The target is ferrous iron transport protein A from Bacteroidota, possibly one domain of it: MKLSELKYGETASITGLSDQCRGEARRRLLDLGFVRGTIITVQNISPLGNPIAYSLRDTLIALRKEQADKVFVEREVLKNE

The starting design is a 73-residue minibinder: DNNEKEKEKIINILAKIILILLEILQQGKESKKIAKIMAKIIKILIRLAEKLGKKVILDEEDQEKVDELDNEQ

The predicted pose of the binder on its target:
Amino acid sequence: MKLSELKYGETASITGLSDQCRGEARRRLLDLGFVRGTIITVQNISPLGNPIAYSLRDTLIALRKEQADKVFVEREVLKNE
Amino acid sequence: DNNEKEKEKIINILAKIILILLEILQQGKESKKIAKIMAKIIKILIRLAEKLGKKVILDEEDQEKVDELDNEQ
């Protein structure tokens, strides 16, 4: 699923970056820790829903939906259905 | 331990204000003078969050816009 699909307070593990994320934008995200296995949490959402502040390692990262759409995650919320 | 919980509460408030300001700047309806003030406030809030132990990073486009507004004379 995409990082942008997480709701407030949800936690997920990064699985990778989209092939559409290229060049300097990709390098910047990788340097910030957007690599497979890193835990990320939705910490704050703006009143209109964009940007969203994510917590990753010891950093708060404010991303627009365009960039968050390029990050893939796997949700850690336990589901009972 | 209580001190760490208070720092997290303050950081959360700072983050909310930063997001609100970024959202307003993206709409672009404010005067250039007001936009410059908002950019300065964003940088101040980021610095305060860092002093409380939380590094704050903006999306590249937002960081560039904030830097451009703050660097104009």

The site has two neighboring parts. The binder's first helix lies along target residues Asn44 to Ala53, a stretch that includes the Ser46–Pro51 loop. A short binder strand pairs with the target strand at Leu60 and Ala62, and the acidic residues that follow it approach target Arg64. All structures and effects on binding described here are computed, not measured. Each step alters the binder and is compared with the working design, the best so far.

Step 1 is Asn12→His/Leu22→Arg, in the first helix. Asn12 hydrogen-bonds to target Asn44, and Leu22 rests on target Pro51. The pair scores far below the starting design. His12 finds target Tyr8 and Gln43, but Arg22 sits near target Arg64, which binder Gln26 stops touching. Repulsion between the arginines is a plausible cause.

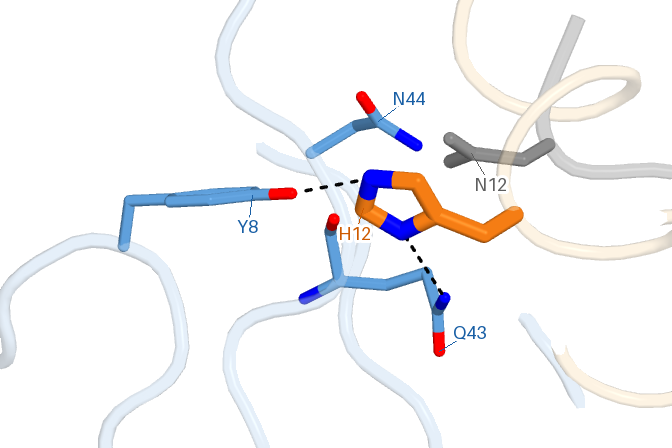
Asn12→His beside target Tyr8, Gln43 and Asn44, with the old side chain gray, the new one orange and target residues blue. In every panel, a dashed line is a polar contact in that particular model; the text follows the consensus of the predictions, so the two can differ.

Step 2 is Lys16→Gln/Lys54→Arg. Lys16 only grazes target Asn44, while Lys54, just before the binder strand, contacts target Ser55, Asp58 and Leu60. The change is predicted to improve binding and enters the working design. Gln16 hydrogen-bonds to target Asn44 and the Ile45 backbone, and Arg54 to target Gln43. An amide can both donate and accept hydrogen bonds, which may suit this polar edge, though either substitution could be responsible.

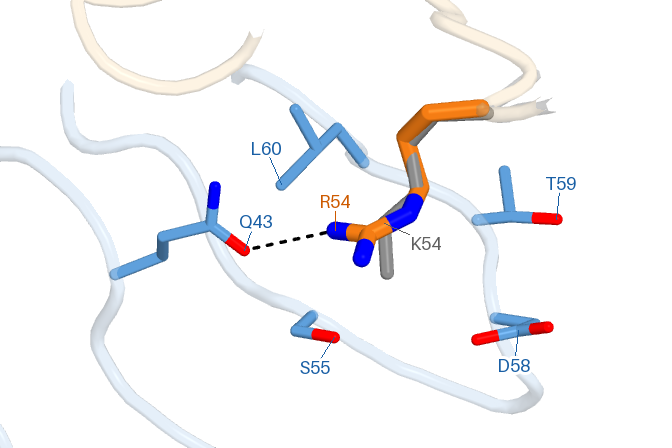
Lys54→Arg with target Gln43, Ser55, Asp58, Thr59 and Leu60.

In step 3, Ile11→Lys/Val56→Trp, the isoleucine lies at the fringe of target Gln43 and Leu60, and the valine sits against Leu60. The score falls far below the working design's. Lys11 makes no lasting contact, while Trp56 adds target Ala53. The indole may be too bulky, and valine is a better strand former.

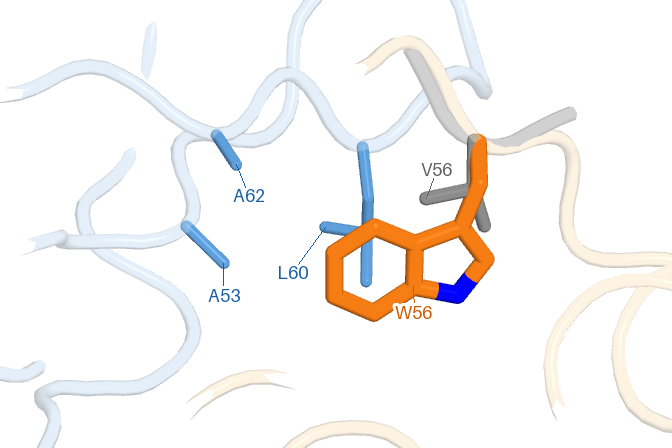
Val56→Trp with target Ala53, Leu60 and Ala62.

Step 4 is Glu23→Tyr/Lys55→Thr/Val56→Tyr. Glu23 hydrogen-bonds to target Ser46 and the Leu48 backbone, while Lys55 and Val56 lie against target Thr59 and Leu60, respectively. Predicted binding is greatly impaired. The strands stay paired, but Tyr23 merely leans on target Pro47 and Leu48. The lost hydrogen bonds, or a second large ring at position 56, could explain this.

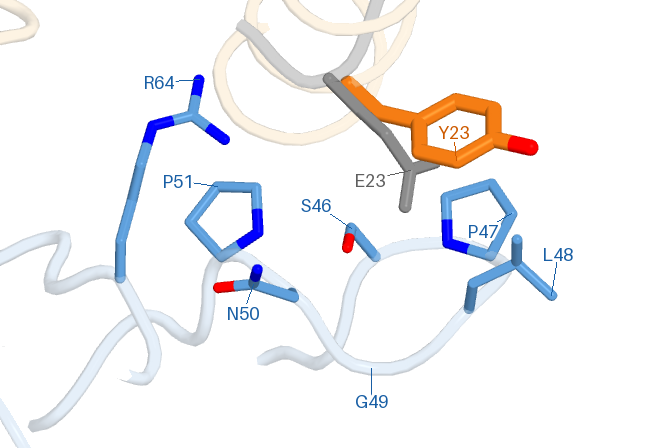
Glu23→Tyr with the target loop from Ser46 to Pro51, and Arg64.

Step 5, Gln16→Ala/Leu22→Phe, replaces the amide bonded to target Asn44 and Ile45 and the leucine on target Pro51. It scores far below the working design. Ala16 has no side-chain group for hydrogen bonding, a likely cost. Phe22 still meets the proline, though it may fit less well.

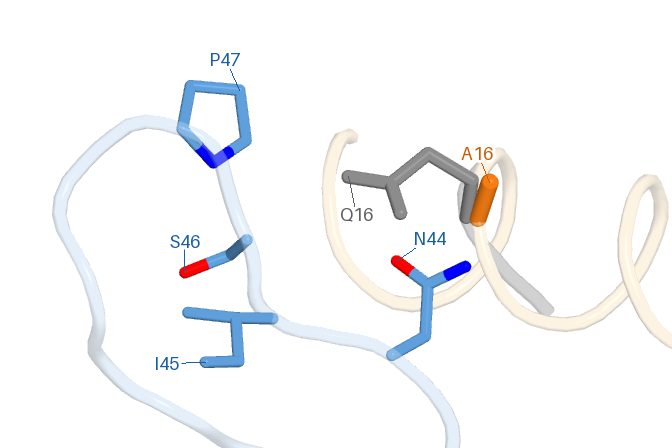
Gln16→Ala with target Asn44, Ile45, Ser46 and Pro47.

Step 6 is Glu23→Asn/Asp59→Glu. Glu23 holds the target loop, and Asp59 bonds to the backbone at target Ala62 and Arg64. Together they are predicted to impair binding. Glu59 keeps those bonds, whereas Asn23 gives up target Ser46 and the Leu48 backbone for the Asn50 backbone. This points to the shorter, neutral residue at position 23.

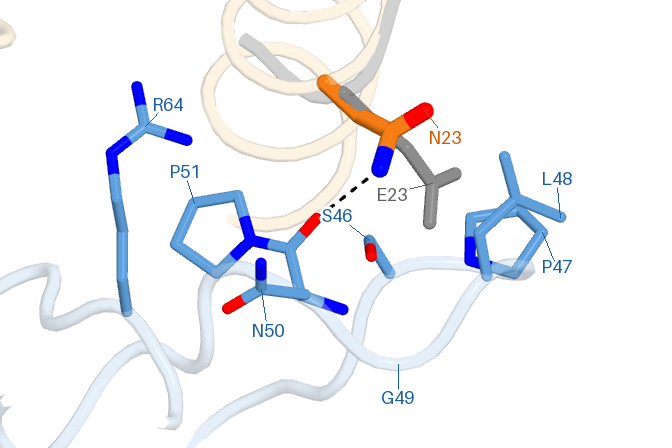
Glu23→Asn with target Ser46 to Pro51, and Arg64.

Step 7 brings Ala15→Met/Asp62→Leu. Ala15 hardly reaches target Asn44 and Leu60, and Asp62 forms a salt bridge with target Arg64. The variant scores above the working design and replaces it. Met15 lies against target Asn44, Ala53 and Leu60, and Leu62 against target Pro51, Ala62 and Arg64. Binder Glu23 also gains bonds to the backbone of target Gly49 and Asn50. Covering more nonpolar surface seems to outweigh the lost salt bridge.

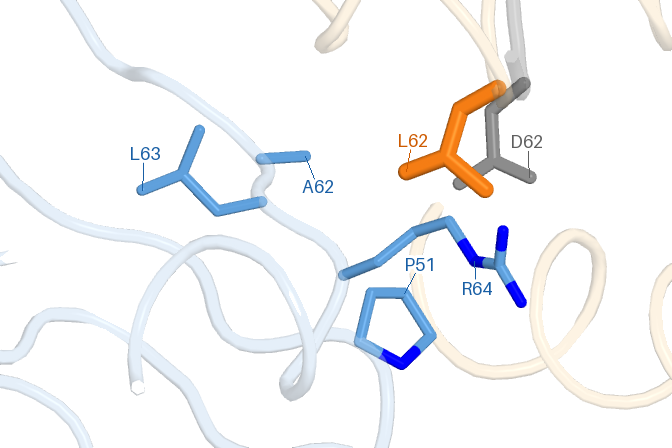
Asp62→Leu with target Pro51, Ala62, Leu63 and Arg64.

Step 8, Lys55→Asn/Val56→His, changes the strand residues that touch target Thr59 and Leu60. A large loss of binding is predicted. Both replacements keep the same partners, so the contacts explain little. Perhaps these residues support a strand less well, or histidine is too polar beside the target leucine.

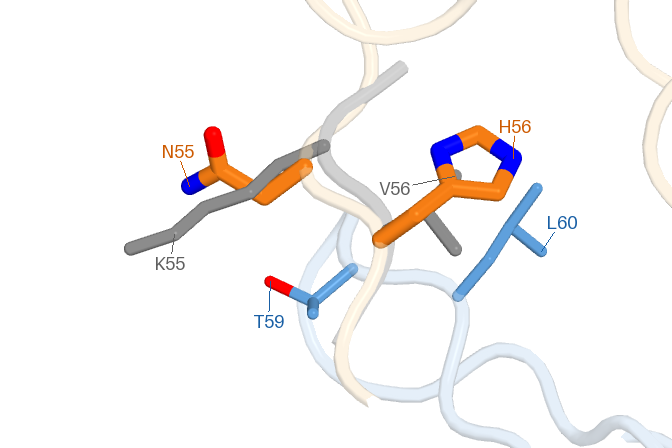
Lys55→Asn/Val56→His with target Thr59 and Leu60.

Step 9 is Met15→Tyr/Leu22→Val/Glu23→Thr. Met15 spans target Asn44, Ala53 and Leu60, Leu22 covers target Pro51, and Glu23 grips the loop. The result scores far below the working design. Tyr15 retains only Leu60, Thr23 loses the bonds to the loop backbone, and binder Gln16 loses its hydrogen bonds too. Valine and threonine are also poor helix formers, so several causes are possible.

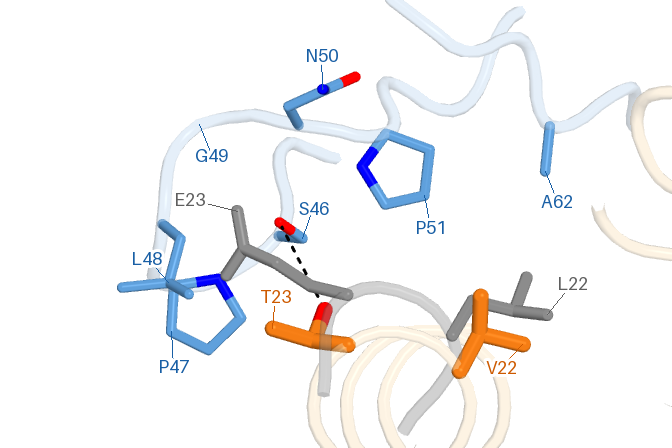
Glu23→Thr/Leu22→Val with target Ser46 to Pro51, and Ala62.

In step 10, Asn12→Ser/Lys55→Pro, the asparagine bonds to target Asn44, and the lysine touches target Thr59 while pairing with Leu60. The score is essentially unchanged, and neither substitution is kept. Ser12 and Pro55 preserve the bonds made through the binder backbone, which suggests that the original side chains matter little.

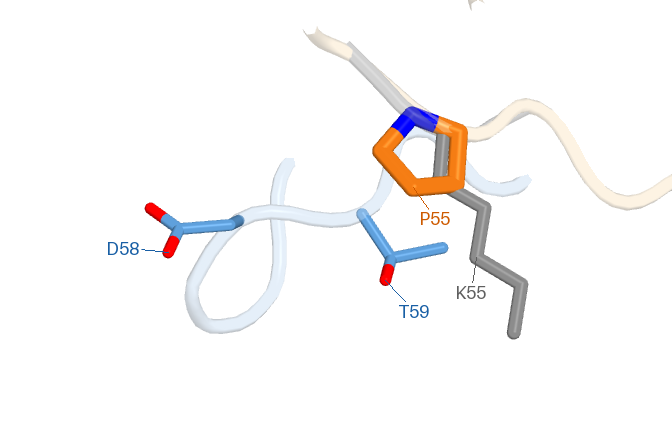
Lys55→Pro with target Asp58 and Thr59.

Step 11 is Lys5→Glu/Asp59→Glu/Glu60→Pro. Lys5 has no stable target contact, Asp59 lies along target Ala62 to Arg64, and Glu60 touches target Arg28. Predicted binding stays about level, so the working design stands. Glu59 extends to target Gln67 and Pro60 still meets Arg28, leaving the interface much as it was.

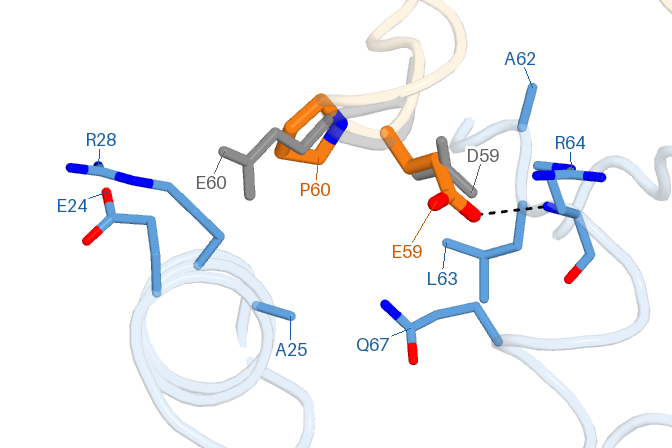
Asp59→Glu/Glu60→Pro with target Arg28, Ala62, Leu63, Arg64 and Gln67.

Step 12 is Ile57→Trp/Leu62→Ser. Ile57 contacts target Leu32 and Thr59 and pairs with the target strand, while Leu62 covers target Pro51, Ala62 and Arg64. This scores below the working design. Trp57 keeps the isoleucine's contacts, but Ser62 only brushes Arg64, so uncovering the nonpolar patch is the likelier cost.

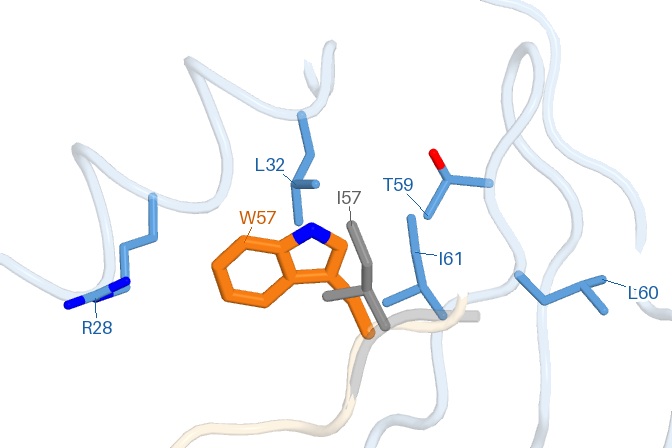
Ile57→Trp with target Arg28, Leu32, Thr59, Leu60 and Ile61.

Step 13 is Leu19→Phe/Glu23→Pro. Leu19 nestles among target Asn44 to Ser46 and Pro51 to Ala53, one helical turn from Glu23 and its bonds to the loop. The pair is predicted to impair binding severely. Phe19 loses target Asn44 and Ile45, and neither Pro23 nor binder Gln16 hydrogen-bonds to the target. The ring may displace the helix, and proline may distort it.

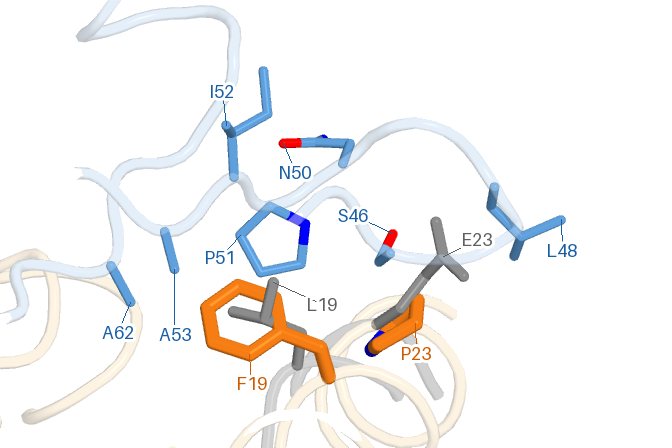
Leu19→Phe/Glu23→Pro with target Ser46, Leu48, Asn50 to Ala53, and Ala62.

Step 14, Leu19→Glu/Leu62→Phe, replaces leucines that both touch target Pro51. The score drops below the working design's. Glu19 hydrogen-bonds to target Asn44 and the Ser46 backbone but loses Ile45 and Ile52, while Phe62 loses target Ala62. Binder Gln16 again lets go. The new bonds probably do not repay the cost of burying a charge.

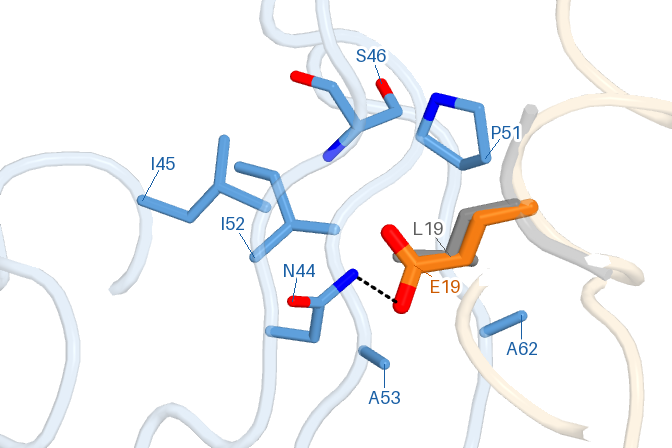
Leu19→Glu with target Asn44 to Ser46, Pro51 to Ala53, and Ala62.

Step 15 is Met15→Phe/Glu23→Gln/Gln26→Met. Met15 reaches target Asn44, Ala53 and Leu60, while Glu23 and Gln26 both bond to the target's Asn50 backbone. Weaker binding is predicted. Phe15 trades Asn44 for target Ala62, and Met26 rests on target Asn50 and Pro51. Gln23 holds target Ser46 and Leu48 but not Gly49 or Asn50, suggesting that a carboxylate suits the loop's backbone NH groups better.

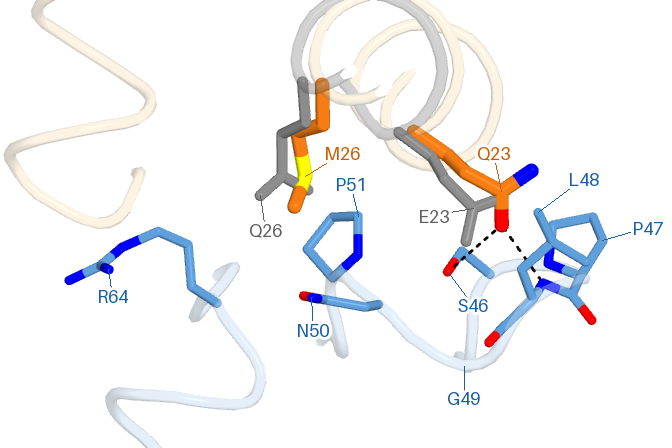
Glu23→Gln/Gln26→Met with target Ser46 to Pro51, and Arg64.

Step 16 is Arg54→Tyr/Glu60→Arg. Arg54 now bonds to target Ser55 and the Asp58 backbone and touches Leu60, while Glu60 meets target Arg28. The variant scores about the same and is set aside. Tyr54 keeps only Leu60, and Arg60 scarcely reaches the target, so the lost contacts appear dispensable.

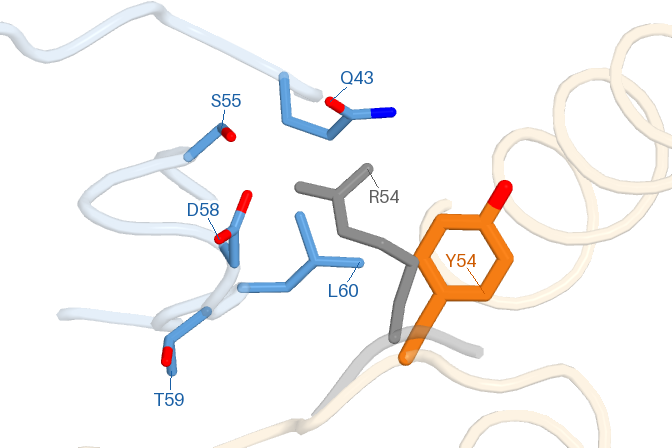
Arg54→Tyr with target Gln43, Ser55, Asp58, Thr59 and Leu60.

Step 17, Asn12→Ser/Val56→Phe/Glu60→Arg, alters residues that contact target Asn44, Leu60 and Arg28, respectively. It is predicted to impair binding. Ser12 loses its hold on Asn44, Arg60 grazes target Glu24, and Phe56 adds target Ala62. Since Ser12 and Arg60 each appeared in a neutral step, suspicion falls on another ring at position 56.

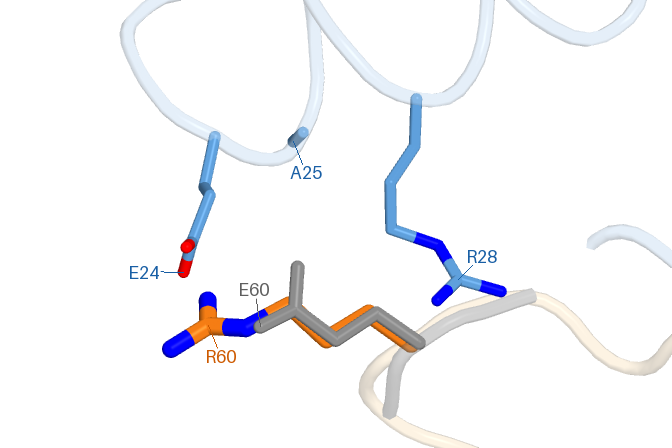
Glu60→Arg with target Glu24, Ala25 and Arg28.

Step 18 is Glu23→Ser/Gln26→Leu/Arg54→Asp. The first two residues hydrogen-bond to the target loop, and the third to target Ser55 and Asp58. The score lands far below the working design's. All those bonds vanish, although Leu26 touches target Asn50, Pro51 and Arg64. Serine is probably too short to hold the loop, and Asp54 may be unwelcome near target Asp58.

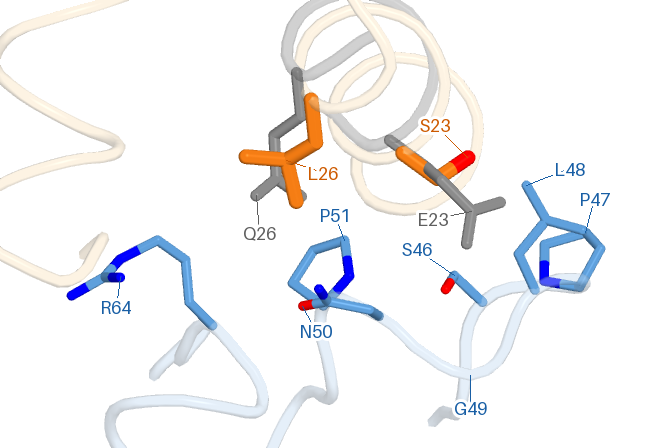
Glu23→Ser/Gln26→Leu with target Ser46 to Pro51, and Arg64.

Step 19 is Asp1→Ser/Lys5→Glu/Asp59→Glu. Asp1 and Lys5 make no lasting target contact, and Asp59 runs along target Ala62 to Arg64. The variant scores above the working design and is adopted. Glu59 keeps the backbone bonds, reaches target Gln67 and forms a salt bridge with Arg64, while Ser1 and Glu5 remain unengaged. The bridge may help, but Glu5 and Glu59 also appeared in the neutral step 11, so Ser1 or the retained Glu60 may matter too.

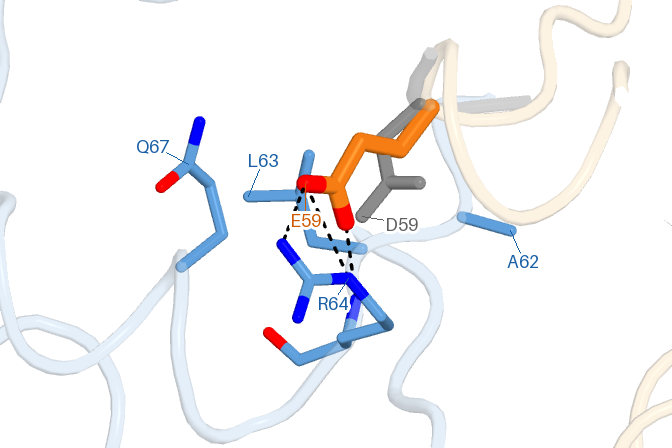
Asp59→Glu with target Ala62, Leu63, Arg64 and Gln67.

This is the best design overall, combining steps 2, 7 and 19. It scores far above the start, and its interface is predicted with confidence: SNNEEEKEKIINILMQIILILLEILQQGKESKKIAKIMAKIIKILIRLAEKLGRKVILEEELQEKVDELDNEQ

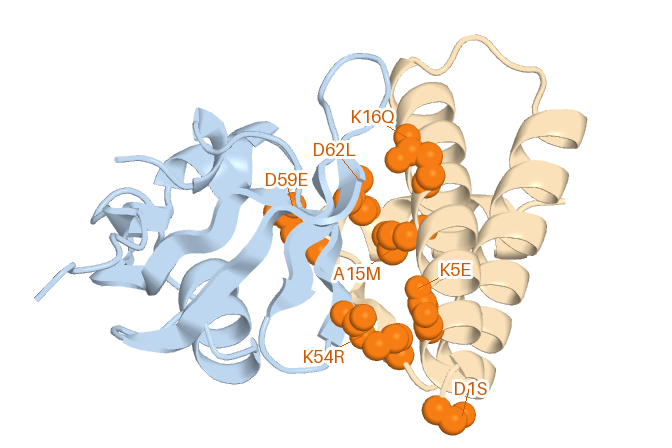
The final complex, with the target pale blue, the binder pale orange and side chains that differ from the start as orange spheres.

Because substitutions were made in groups, the lessons for single positions are inferences. The predictions favor a binder that covers the target's Pro51, Ala53, Leu60 and Ala62 with aliphatic side chains: methionine at binder position 15, leucine at 19, 22 and 62, and valine at 56. Around this core they favor Gln16 for target Asn44 and Ile45, and Glu23 for target Ser46 and the loop backbone. Every variant that replaces Glu23 scores lower.

They also favor keeping binder residues 55 to 59 paired with the target strand, with Ile57 against target Leu32, and Glu59 and Glu61 near target Arg64. Positions 12, 54, 55 and 60 tolerate some changes. The choices to avoid are aromatic rings at the aliphatic positions, a charge at 19, a positive residue at 22, and small side chains at 16, 23 or 62.